# Shaping a nanobody against a transcription-repair-coupling factor domain

The target is a transcription-repair-coupling factor C-terminal domain-containing protein from Gammaproteobacteria, possibly just one domain of it.

Target sequence: MNLHVQELIPDDYLPDVHMRLILYKRIANADTFDALDDLKAEVIDRFGALPEAARSLFRSTEIRLASEALGIARIDVGPASGRLDFDADTPVHPLTVVGLVQGEADVYRLEDATTLRFSSATLAEPEARFEFVEGLLERLAPPVPAPVPASVAATA

The site combines glutamate-rich helices, a hydrophobic patch and a proline-rich loop near the C-terminus. The binder is a 120-residue nanobody, numbered sequentially along its chain.

Starting binder: QVQLVESGGGLVQPGGSLRLSCAASGFPFRLYAMSWVRQAPGEGFEWVSSISFRGRTYDGDSAKGRFTTSRDDAKNTLYLQMSNLQPEDTGVYYCATSFRTRAGWEFLSWGQGTQVTVSS

All structures and binding outcomes here are computer predictions, not measurements. Each candidate makes one change to the template, the best design so far.

## R to S at position 102

Would you rate this CDR3 change as positive, negative or null for affinity?

Result: Strongly negative, the prediction says. The binder's R102 lies against the target's E104 and forms salt bridges with E104 and D106. With serine, the binder cannot be placed reliably. A short, neutral side chain probably cannot replace arginine's reach and charge.

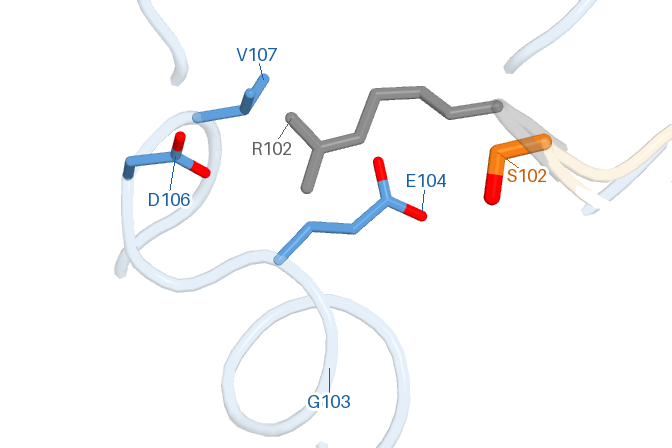
R to S at position 102 near the target's E104 and D106, with the old side chain gray, the new one orange and target residues blue. In every panel, a dashed line is a polar contact in that particular model; some don't hold up in repeat predictions, and the text doesn't count them.

## A to G at position 33

Does this CDR1 change make a stronger or a weaker candidate?

Result: Weaker, as modelled. The binder's A33 rests against the target's E138, which glycine only grazes. The binder's F99 picks up contact with E138, but apparently cannot make up for the missing methyl group or a more flexible backbone.

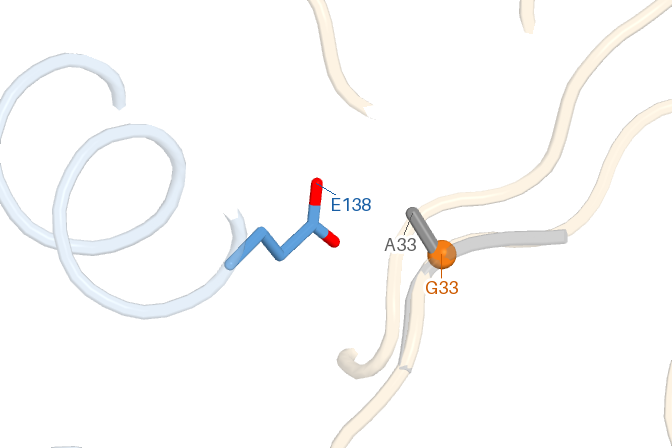
A to G at position 33, beside the target's E138.

## F to H at position 53

Where does this CDR2 variant land relative to the template?

Result: Far below it in predicted binding. The binder's F53 touches the target's A66, E134 and E138, and its backbone hydrogen-bonds to E138. Histidine leaves no dependable pose. Its smaller, more polar ring may be a poor cover for alanine and the carbon stems of the glutamates.

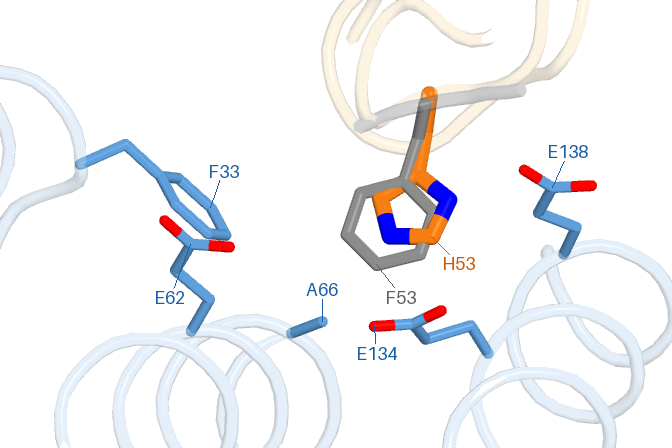
F to H at position 53, with the target's A66, E134 and E138.

## Y to F at position 32

How is binding affected by this CDR1 change?

Result: Very negatively, in the prediction. The binder's Y32 nestles against the target's A141 and V144 and hydrogen-bonds to the backbone of P142. Phenylalanine keeps the ring but lacks the hydroxyl, and the binder's placement becomes uncertain. That hydrogen bond likely helps fix the loop in place.

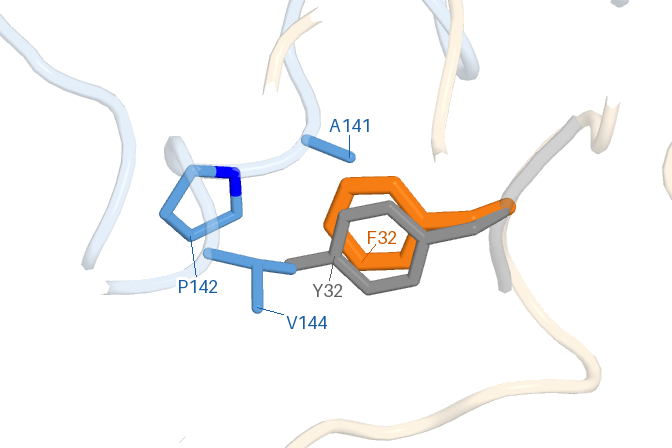
Y to F at position 32, laid onto the template's pose, with the target's A141, P142 and V144.

## L to Q at position 108

Is this CDR3 change positive, negative or null for affinity?

Result: Positive, by prediction. The binder's L108 has no lasting contact with the target, and glutamine merely brushes P143. Elsewhere, the binder's Q1 meets the target's V148, and its S109 gains a hydrogen bond to the backbone of P145. The benefit may therefore be indirect, through a better seating of the target's loop. This candidate becomes the template.

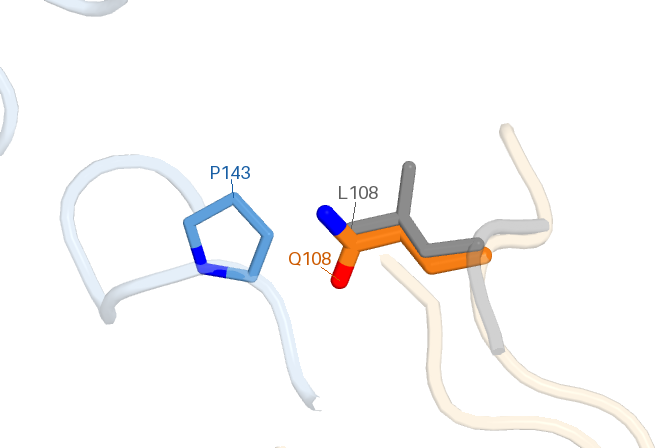
L to Q at position 108, near the target's P143.

## L to I at position 31

Would this CDR1 variant be a stronger or a weaker binder?

Result: Neither; it is predicted to be about equivalent. Like leucine, isoleucine covers the target's F33, A66 and A69, and it adds L70. The binder's N-terminus trades contacts with the target's P147 and V148 for one with A146. The hydrophobic patch seems to accept either shape, and the template keeps leucine.

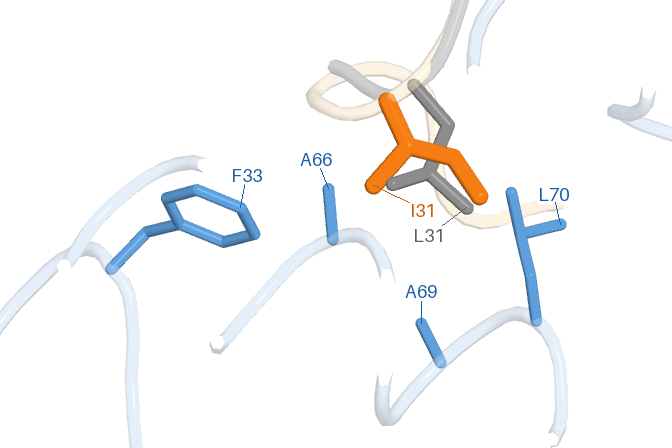
L to I at position 31, with the target's F33, A66, A69 and L70.

## F to W at position 53

Where does tryptophan here place the candidate against the template?

Result: On par, as computed. Tryptophan preserves the contacts with the target's A66, E134 and E138, extends to F33 and I63, and hydrogen-bonds to the backbone of E134. There appears to be room for a larger aromatic ring, but the extra contacts bring no clear gain. Phenylalanine stays.

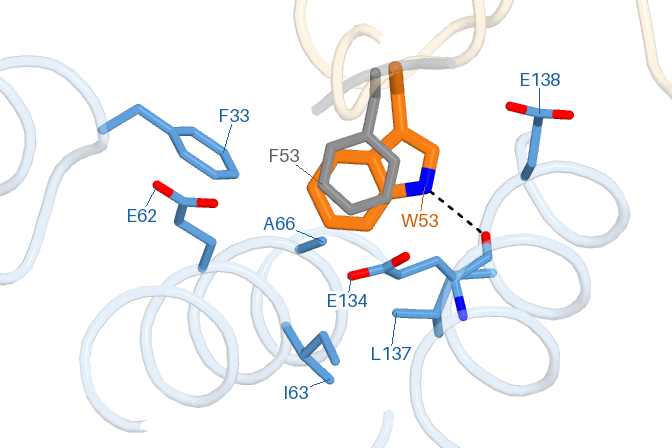
F to W at position 53, among the target's F33, I63, A66, E134 and E138.

## T to S at position 101

What does this CDR3 change do to binding?

Result: Very little, in the model. The binder's T101 leans on the target's R139, whereas serine gives that up and only skims E104. Threonine's methyl group seems to contribute little here. The template is unchanged.

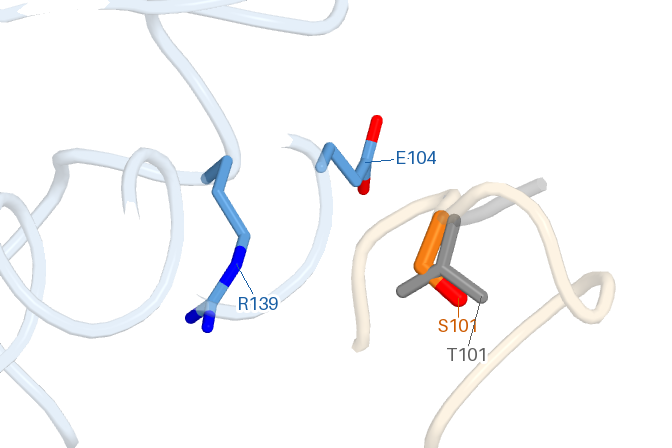
T to S at position 101, with the target's E104 and R139.

## Y to W at position 32

How would you rate this change for affinity: positive, negative or null?

Result: Strongly negative, according to the prediction. No trustworthy pose emerges to replace tyrosine's fit against the target's A141, P142 and V144. Tryptophan is bulkier, and its hydrogen-bond donor sits elsewhere on the ring. Together with the phenylalanine result, this suggests the loop needs tyrosine's particular shape and hydroxyl.

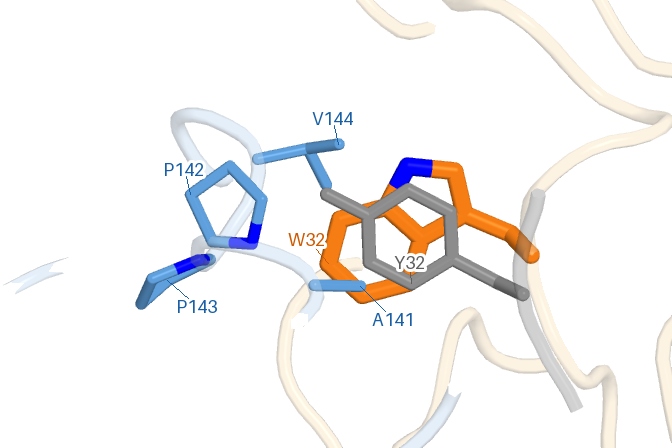
Y to W at position 32, beside the target's loop from A141 to V144.

## A to S at position 33

Does serine here make a stronger or a weaker candidate?

Result: Much weaker, as predicted. Alanine sits against the target's E138, but with serine the binder finds no convincing placement. The added hydroxyl may crowd this spot or be costly to bury. Since glycine also loses ground, a lone methyl group looks like the best fit of those tried.

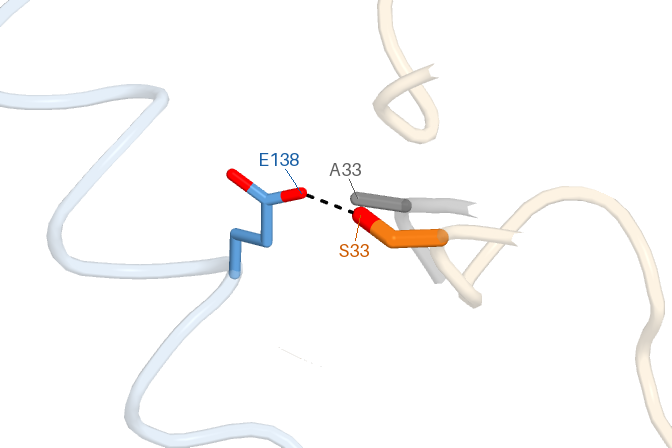
A to S at position 33, next to the target's E138.

## F to H at position 99

Where does this CDR3 variant stand relative to the template?

Result: Far below it in modelled binding. The binder's F99 lies against the target's R139, while histidine holds no consistent contact. The binder's Q3 also loses touch with the target's A153. Phenylalanine's electron-rich, nonpolar face plausibly suits arginine better than histidine's polar ring does.

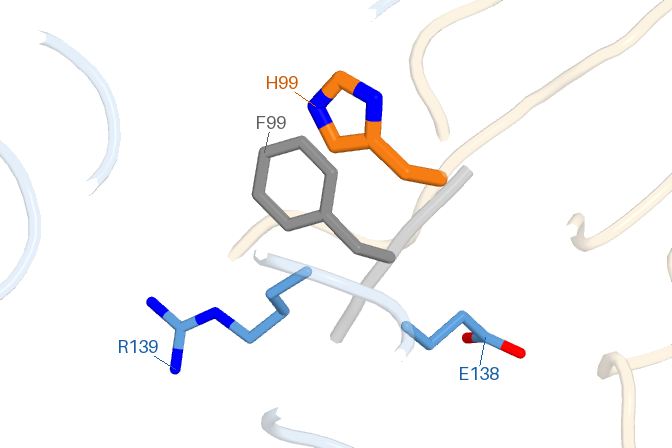
F to H at position 99, with the target's E138 and R139.

## R to V at position 54

How does binding respond to this CDR2 change?

Result: Positively, the model predicts. The binder's R54 forms salt bridges with the target's E62 and E134, but also sits close to the like-charged R59. Valine simply tucks against both glutamates. The binder's R30 now pairs with E62, and its F53 touches E62 too.

There are costs: the binder's R56 comes near the target's R59, and its R102 loses the salt bridge to E104. On balance, a compact, neutral residue may let its neighbors settle better. This candidate becomes the template, retaining Q108.

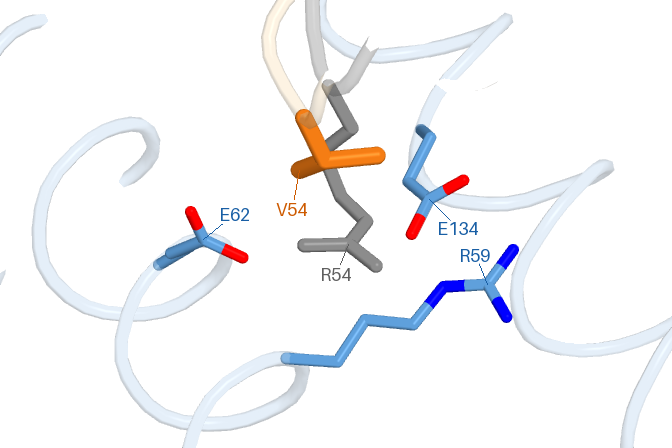
R to V at position 54, with the target's R59, E62 and E134.

## F to T at position 27

Is this CDR1 change positive, negative or null for affinity?

Result: Negative, in the computation. The binder's F27 presses on the target's V144, a contact the shorter threonine does not sustain. The pose shifts, parting the binder's V2, Y32 and F53 from the target's P147, V144 and E62, respectively. The ring probably helps brace a hydrophobic cradle for the target's loop.

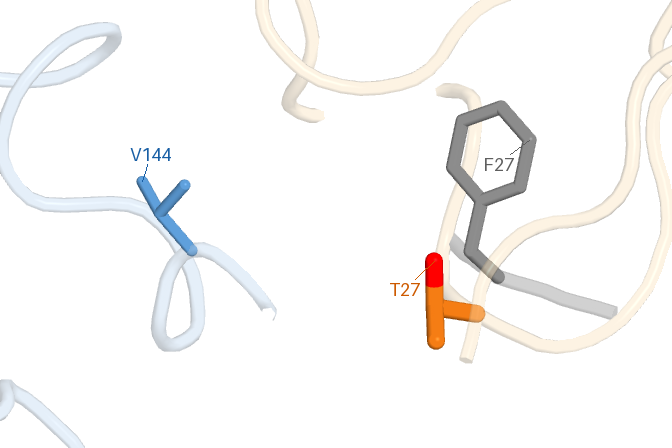
F to T at position 27, near the target's V144.

## V to I at position 54

Would this variant bind more strongly or more weakly?

Result: Much more weakly, as modelled. Valine touches the target's E62 and E134; isoleucine keeps E134 but swaps E62 for F33 as the binder moves. The binder's V2 leaves the target's V144 and P147, and its R30 loses a salt bridge to D37. New contacts, including a hydrogen bond from the binder's S52 to the target's E138, do not compensate. Longer, flexible arginine fits here, so the trouble may be added bulk on a stiff, branched side chain.

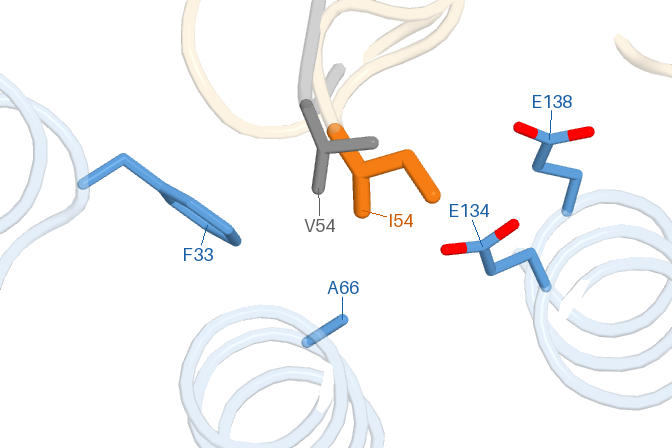
V to I at position 54, with the old binder laid onto the new pose, among the target's F33, A66, E134 and E138.

## S to T at position 109

Where does this CDR3 variant land beside the template?

Result: Level with it, by prediction. Threonine keeps serine's contacts with the target's V144 and P147 and the hydrogen bond to the V144 backbone, but drops the one to P145. The binder's R102 regains its salt bridge with the target's E104. Either small hydroxyl residue seems to serve, and serine stays.

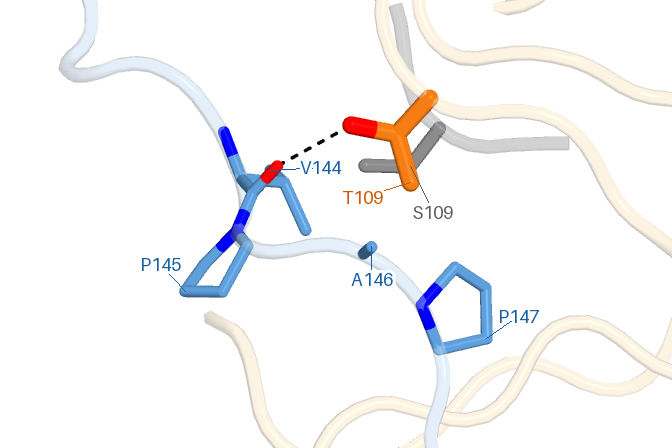
S to T at position 109, along the target's V144 to P147.

## F to V at position 53

How is binding affected by valine at this position?

Result: Very negatively, in the prediction. In this template, the binder's F53 spans the target's F33, E62, A66, E134 and E138. Valine retains only E138, including the backbone hydrogen bond. The binder's R100 also loses a hydrogen bond to the backbone of the target's E131, although its R102 pairs with E104 again. Set beside histidine and tryptophan, this suggests a need for both size and hydrophobicity.

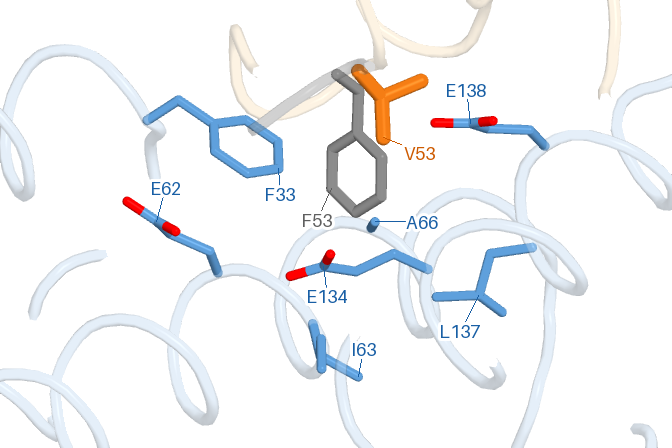
F to V at position 53, with the target's F33, E62, A66, E134 and E138.

## The best design

The best design carries L to Q at position 108 and R to V at position 54. Its predicted binding is far better than the starting design's, and its interface is modelled with confidence.

Final binder: QVQLVESGGGLVQPGGSLRLSCAASGFPFRLYAMSWVRQAPGEGFEWVSSISFVGRTYDGDSAKGRFTTSRDDAKNTLYLQMSNLQPEDTGVYYCATSFRTRAGWEFQSWGQGTQVTVSS

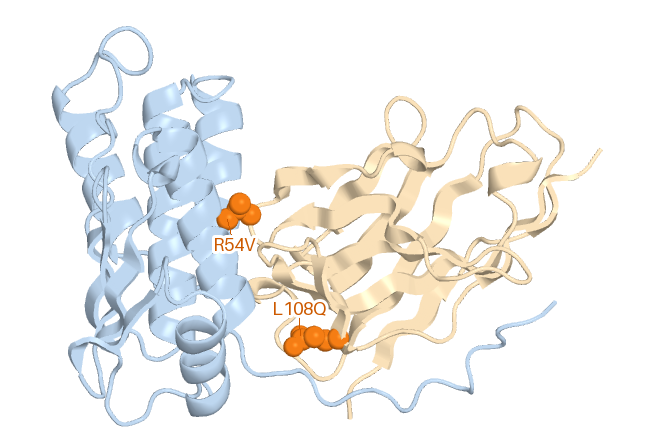
The final complex, with the target pale blue, the binder pale orange and the changed side chains as orange spheres.

## What this target wants

Against the target's helices, the predictions favor a large hydrophobic aromatic, F or W, at binder position 53, and L or I at 31. They prefer A at 33, V at 54, and F at 99 facing the target's R139.

Along the target's proline-rich loop, they favor Y at binder position 32, F at 27, and S or T at 109. Q is preferred to L at 108, probably indirectly.

For charge, they favor the binder's R102 beside the target's E104 and D106. The binder's R30, R56 and R100 also form salt bridges in the final model, but are untested. Position 101 tolerates T or S.

The predictions argue against histidine at binder positions 53 and 99, small side chains at 27, 53 and 102, F or W at 32, G or S at 33, and I at 54. Even on this acidic surface, a salt bridge is not always worth keeping: at position 54, valine is predicted to do better than arginine.